# Side-chain changes in a minibinder against an Alteromonas MGMT family protein

The surface that the binder covered on this Alteromonas MGMT family protein had two parts: a helical stretch bearing arginines and a leucine, and a neighbouring loop bearing another arginine, a serine and two phenylalanines. The binder was a 70-residue helical miniprotein. Nothing here was measured: the structures are models, and every verdict on binding is a prediction drawn from them.

Target sequence: MPKKPACEQMLQVLKLVPVGRVVSYGQLADLAGLPGRARLAGRCLLQCEETVPWHRVVRSDGRLAFSAGFAQFTEQRILLTDEGISVINGRVKMREVVWKPDLYTLLVELSG

Starting binder: MSAEERFIEAYRGMLEYALEKFRETGDKADADRRLDAIQDAGINGLYKSPYFKRAMDMLEEVEDIIEAAQ

Here is the predicted structure of the unmutated complex.
């Protein structure tokens, strides 16, 4: 199945998010060159066949990707906790854990 | 009609209403708020369902229409 070019761009950026850091869906889309496409980023991750660090993507207010009744909520919480990121009331503290990439380094990694 | 069929029908209605309101008002912020809620509902209700891909495609179609109108 061919991937959408937009989704591939999102996944390339996501693979660069370091252990112990997160991005929001909006930030992921912005860094992938697709500003305003946060919902598309969400759909891309849900339909992705690759193993990617999807657990490092949260909502802009720090809420986890899935509702608490889902197994994926628990999975994301465990993966984040294993990376030293506290999850409290289904939320991470964005100010403390948001990825702030060096843009030159990011551009070099994405151009390869 | 099965519960999933009733869910997807209501989901379609929410998308149609969101598009209708956007066409009436031009209010992009309201449209985004509605589409965010509708996508969340679709994920929560259909993520492991065979209808999930269809639900996401329906949302994307409405999203594309609204984005093209900007």
């Amino acid at each position: 199945m061919p991937k959408k070019p937009a989704c591939e761009q999102m996944l390339q950026v996501l693979k660069l998010v370091p252990v112990g850091r997160v991005v929001s869906y909006g930030q992921l889309a912005d860094l992938a060159g697709l500003p305003g496409r946060a919902r598309l980023a969400g759909r891309c991750l849900l339909q992705c066949e690759e193993t990617v660090p999807w657990h490092r993507v949260v909502r802009s207010d720090g809420r986890l990707a899935f509702s608490a009744g889902f197994a994926q909520f628990t999975e994301q919480r465990i993966l984040l906790t294993d990376e030293g990121i506290s999850v409290i009331n289904g939320r991470v503290k964005m100010r403390e854990v948001v990825w702030k990439p060096d843009l030159y380094t990011l551009l070099v990694e994405l151009s390869g | 009609m099965s519960a999933e069929e009733r869910f997807i029908e209501a989901y379609r209605g929410m998308l149609e209403y969101a598009l209708e309101k956007f066409r009436e008002t031009g209010d992009k912020a309201d449209a985004d708020r509605r589409l965010d809620a509708i996508q969340d509902a679709g994920i929560n209700g259909l993520y492991k369902s065979p209808y999930f891909k269809r639900a996401m495609d329906m949302l994307e179609e409405v999203e594309d229409i609204i984005e093209a109108a900007q």

At the start, the binder's acidic D32, D36, E63 and D64 formed salt bridges among target R37, R39 and R43, and its Q39 lay against the latter two. Binder I43, Y47 and F52 gathered around target L46, while binder D40 and N44 reached the loop at target R59 and S67. Every change below was made in the binder, on the best design so far.

## N44→E

With N44→E, in the second helix, the modelled interaction got stronger, and the change was kept. Both asparagine and glutamate hydrogen-bonded to target S67, so the contacts alone did not explain the gain. A longer, negatively charged side chain may have suited a loop that also carries target R59.

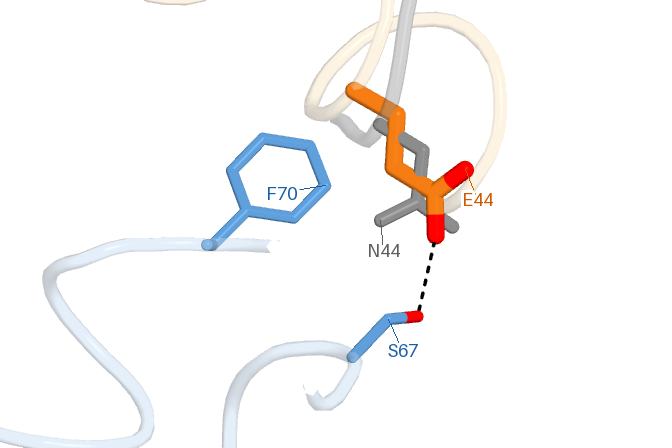
N44→E beside target S67 and F70, with the old side chain in gray, the new one in orange and target residues in blue. In every panel, a dashed line is a polar contact in that particular model; only those that persist from model to model count as bonds in the text.

## K48→G

K48→G was predicted to be advantageous and was carried forward. The lysine, in the loop after the second helix, had only grazed target Q72. Glycine made no lasting contact, though binder D36 now rested against target R39. Removing a positive charge near an arginine-rich surface may have helped, as may the freer backbone.

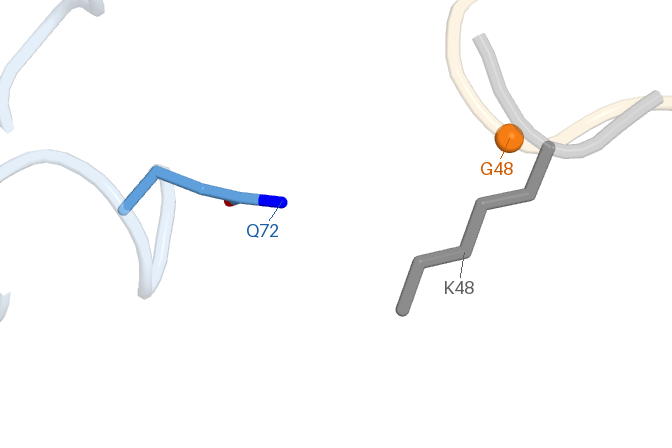
K48→G near target Q72.

## D40→Q

D40→Q strengthened the modelled interaction and joined the best design so far. Aspartate had formed a salt bridge with target R59, whereas glutamine lay along that arginine and hydrogen-bonded to the backbone of target A65.

Nearby, binder I43 gained contact with target F66, binder E44 bonded to the backbone of target S67, and binder Y47 exchanged target F70 for Q72. Binder D36 and E60 lost their packing on target R39 and R43, respectively. A better fit along the loop apparently outweighed these losses.

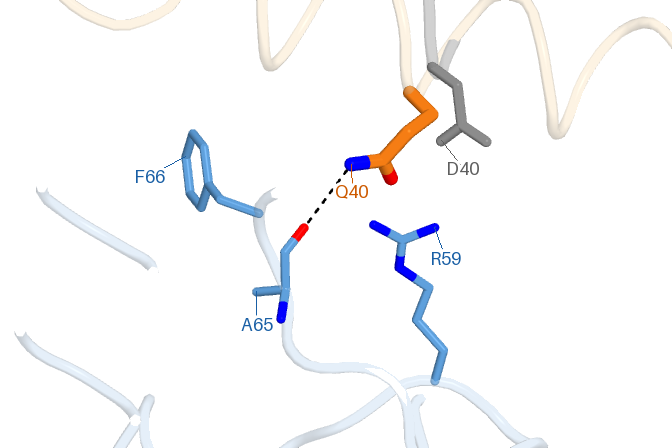
D40→Q with target R59, A65 and F66.

## D36→N, Q39→R and E44→L

Together, D36→N, Q39→R and E44→L were predicted to be severely damaging and were dropped. The variant could not be placed reliably on the target. Beforehand, binder D36 had paired with target R39, and binder Q39 had hydrogen-bonded to target R39 and R43. Binder E44 had bonded to target S67, touched F70 and by now also formed a salt bridge with R59. Removing two acids and adding an arginine plausibly clashed with this positive surface, but no single change could be blamed.

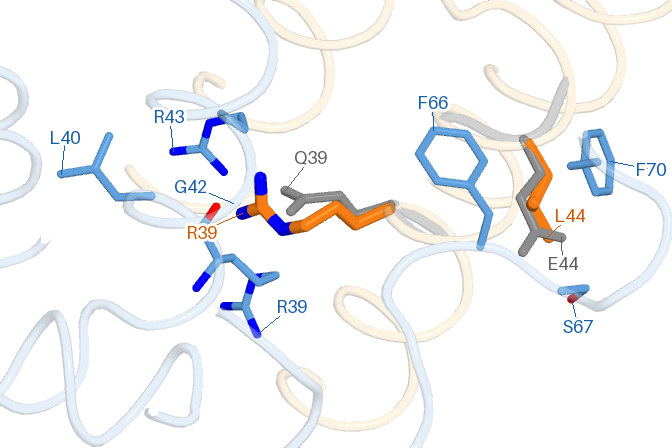
E44→L and Q39→R, laid onto the earlier design's pose, with target R39, R43, F66, S67 and F70.

## M56→W

The modelled interaction became much weaker with M56→W, in the third helix, so methionine stayed. It had rested against target R43, and with tryptophan no dependable binding arrangement emerged. The rigid double ring may have been too bulky for a space that a flexible chain could fit.

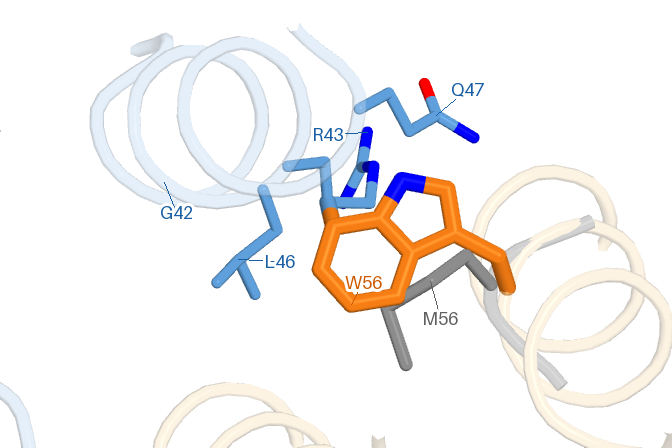
M56→W facing target G42, R43, L46 and Q47.

## F52→S

F52→S carried a large predicted penalty and was discarded. The phenylalanine, in the third helix, had pressed against target L46 and Q47, while serine scarcely reached L46. New contacts from binder M56 to target L46 and from binder E63 to target R37 did not compensate. The likely cost was the loss of nonpolar cover over the leucine.

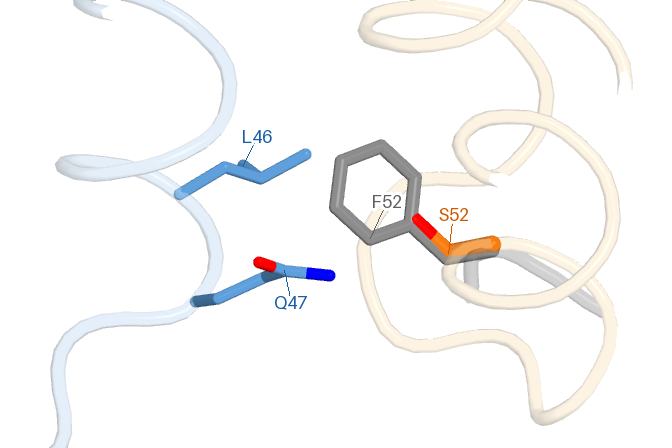
F52→S beside target L46 and Q47.

## E63→W

Substituting E63→W weakened the modelled interaction sharply, and glutamate was retained. Its salt bridges to target R39 and R43 gave way to tryptophan packing on target R37, R39 and L40. Target R43 gained contacts with binder D57 and E60, but lost those with binder Q39 and lay near the like charge of binder K53. Aromatic packing seemed a poor substitute for an acid serving two arginines.

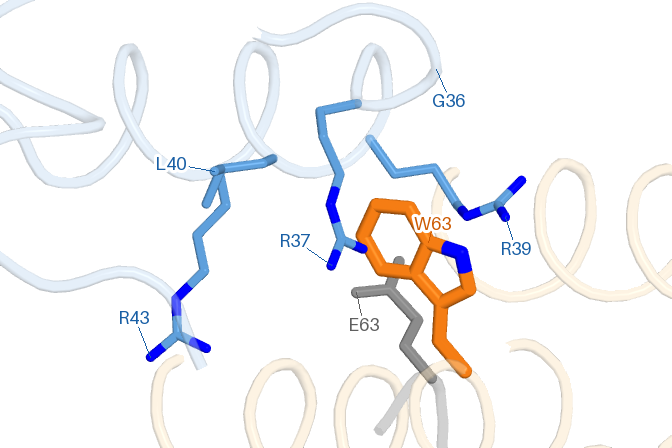
E63→W among target R37, R39, L40 and R43.

## Q40→Y

Q40→Y was predicted to be damaging and was not adopted. Tyrosine still lay against target R59 and made hydrogen bonds to R59 and S67, but the glutamine's bond to the target A65 backbone was gone. That backbone bond, or the slimmer side chain, may have mattered more than the new bonds.

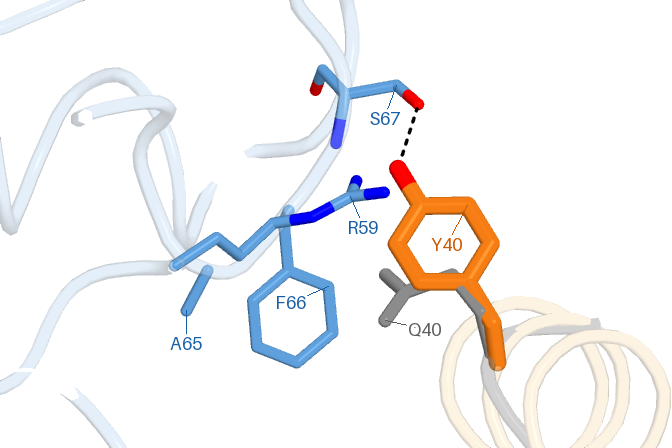
Q40→Y with target R59, A65, F66 and S67.

## Q39→A

After Q39→A, the modelled interaction was far weaker, and the change was set aside. Binder Q39, in the second helix, had packed against target R39 and R43 while hydrogen-bonding to the backbone of the first and to the second. Alanine only brushed target R39. A methyl group has neither the reach nor the polar tip for those contacts, which probably explained the drop.

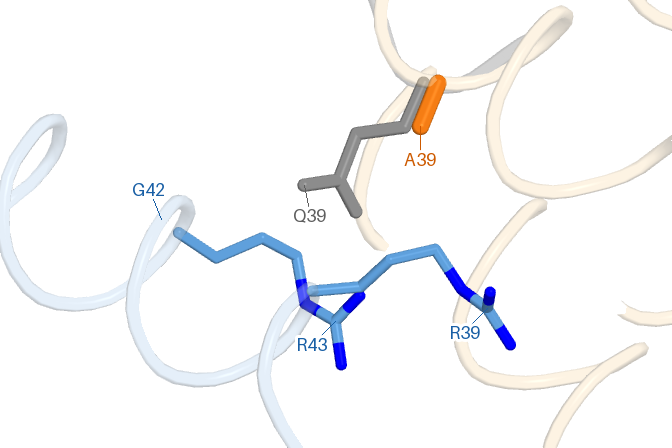
Q39→A opposite target R39, G42 and R43.

## Q39→S

Q39→S also weakened the modelled interaction, though less than alanine had, and glutamine stayed. Serine likewise made only a glancing contact with target R39, and binder Y47 lost its packing on target Q72. A hydroxyl on so short a chain apparently could not replace the amide. The contacts did not show why serine fared better than alanine.

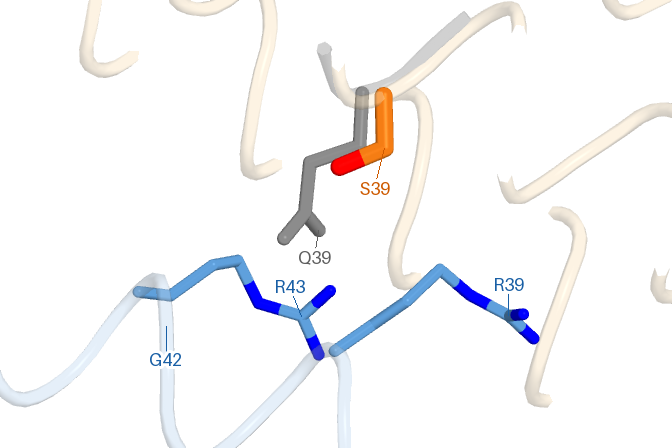
Q39→S opposite target R39, G42 and R43.

## D36→E, I43→V and E60→K

The combination of D36→E, I43→V and E60→K was predicted to be very damaging and was abandoned. It left the binder's placement uncertain. Previously, binder D36 had paired with target R39, binder I43 had packed on target L46 and F66, and binder E60 had lightly touched target K4 and R43. A lengthened acid, a smaller hydrophobic group or a reversed charge could each have contributed, and none was tested alone.

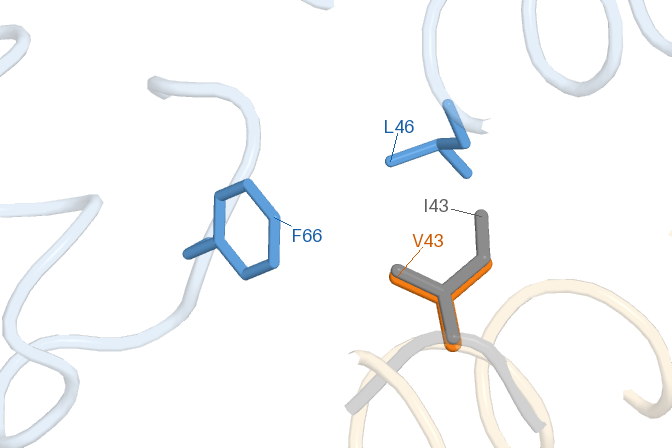
I43→V beside target L46 and F66.

## E63→Y

With E63→Y the modelled interaction fell steeply, so the best design so far stood. Tyrosine could not make the glutamate's salt bridges to target R39 and R43, and no trustworthy pose was found. Taken with the tryptophan variant, this suggested that the position needed negative charge, had little room for a ring, or both.

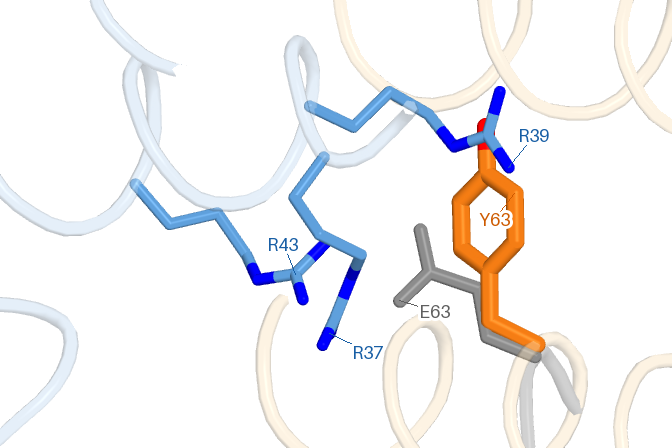
E63→Y, laid onto the earlier design's pose, with target R37, R39 and R43.

## F52→M

F52→M proved damaging in the prediction, though milder than serine, and was not kept. Methionine made only slight contact with target L46, where phenylalanine had covered both L46 and Q47. The order of phenylalanine, methionine and serine suggested that nonpolar character helped and that a broad ring filled the site best.

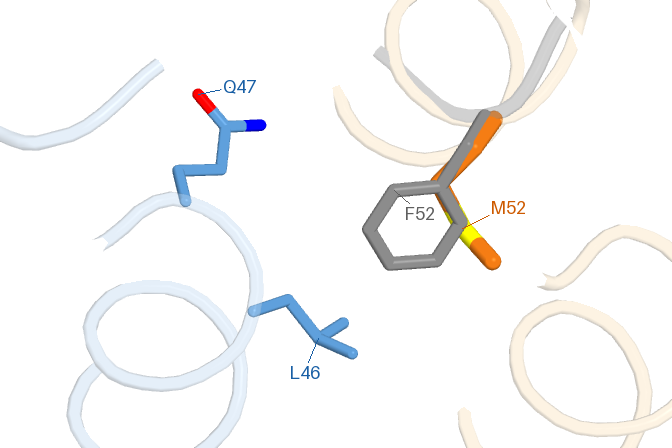
F52→M beside target L46 and Q47.

## E44→N

Restoring the original residue with E44→N made the modelled interaction much weaker, and glutamate remained. Asparagine kept a hydrogen bond to target S67 but lost the S67 backbone bond, the R59 salt bridge and the F70 packing. Binder Q40 also let go of target A65, binder I43 left target F66, and binder Y47 returned from target Q72 to F70. This largely undid the contacts that had arrived with D40→Q, suggesting that binder Q40 and E44 worked together.

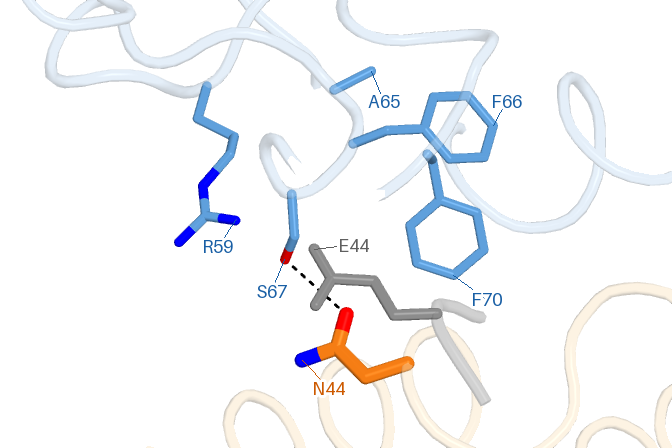
E44→N with target R59, A65, F66, S67 and F70.

## E4→D, S49→T and R54→Q

As a group, E4→D, S49→T and R54→Q were predicted to be advantageous and were carried forward. These positions, in the binder's first helix, a loop and the third helix, had no persistent target contact before or after, so the contacts offered no explanation. Losing a positive charge or subtly adjusting the fold might have helped, but the credit could not be divided.

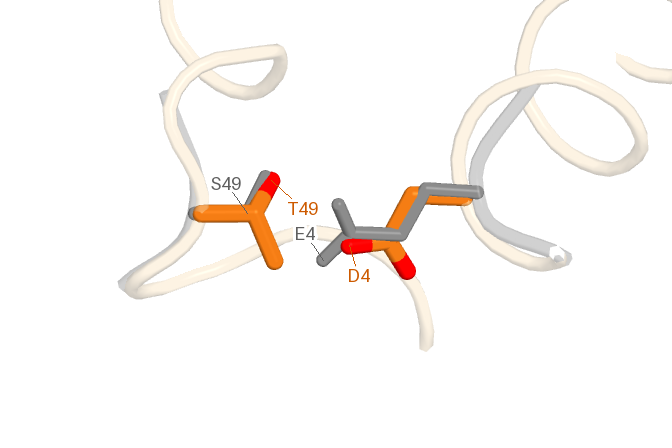
E4→D and S49→T, with no target residue close enough to be drawn.

## A10→R

A10→R was predicted to be tolerated, leaving the modelled interaction about the same, and it was not retained. Neither residue at this first-helix position made steady contact with the target, so the added charge probably lay too far away to matter.

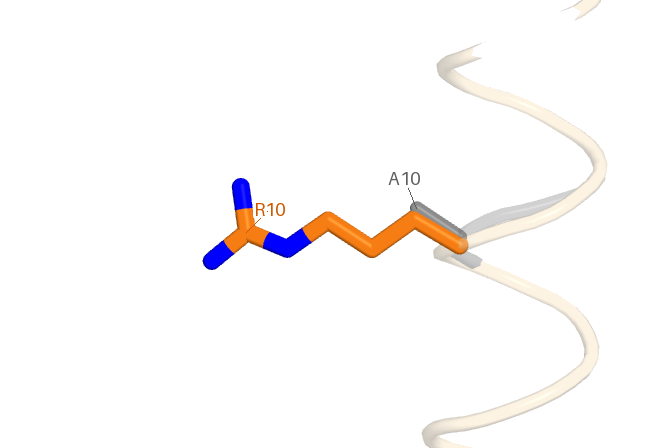
A10→R, with no target residue close enough to be drawn.

## The resulting design

The best design overall carried E4→D, D40→Q, N44→E, K48→G, S49→T and R54→Q. Its modelled interaction was far stronger than that of the starting binder, and its interface was predicted with confidence.

Final binder: MSADERFIEAYRGMLEYALEKFRETGDKADADRRLDAIQQAGIEGLYGTPYFKQAMDMLEEVEDIIEAAQ

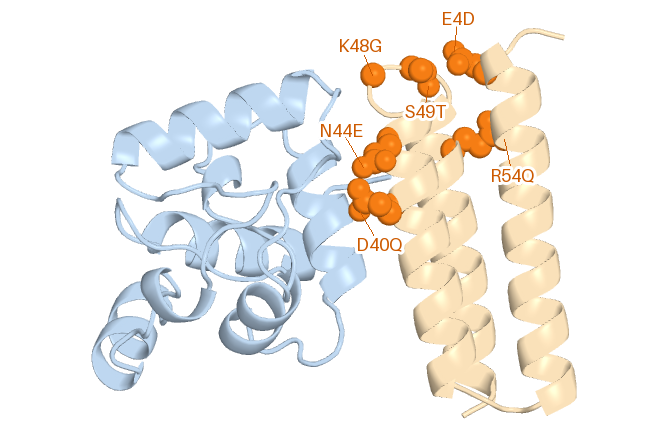
The whole final complex, with the target in pale blue, the binder in pale orange and the side chains that differ from the start as orange spheres.

## What the predictions favored

Around target R39 and R43, the predictions favored an acid at binder position 63 and a long, neutral amide at 39. Binder D32, L35 and D36 completed the contacts with target R39, and binder E60 paired with target K4, though none of these was tested alone.

Around target L46 and Q47, they favored phenylalanine at binder position 52 and flexible methionine at 56, alongside binder I43 and Y47, which also covered target F66. Along the target loop, they favored glutamine at binder position 40, reaching the A65 backbone, and glutamate at 44, bonding to S67 and resting on F70. The salt bridge from binder E44 to target R59 was absent from the final model, so it may not have been essential. Glycine was preferred to lysine at binder position 48.

The changes to avoid were shorter side chains at binder positions 39 and 44, loss of the ring at 52, and bulky aromatics at 40, 56 and 63. Adding positive charge opposite the target's arginines also looked unfavorable, although it was only tried alongside other changes.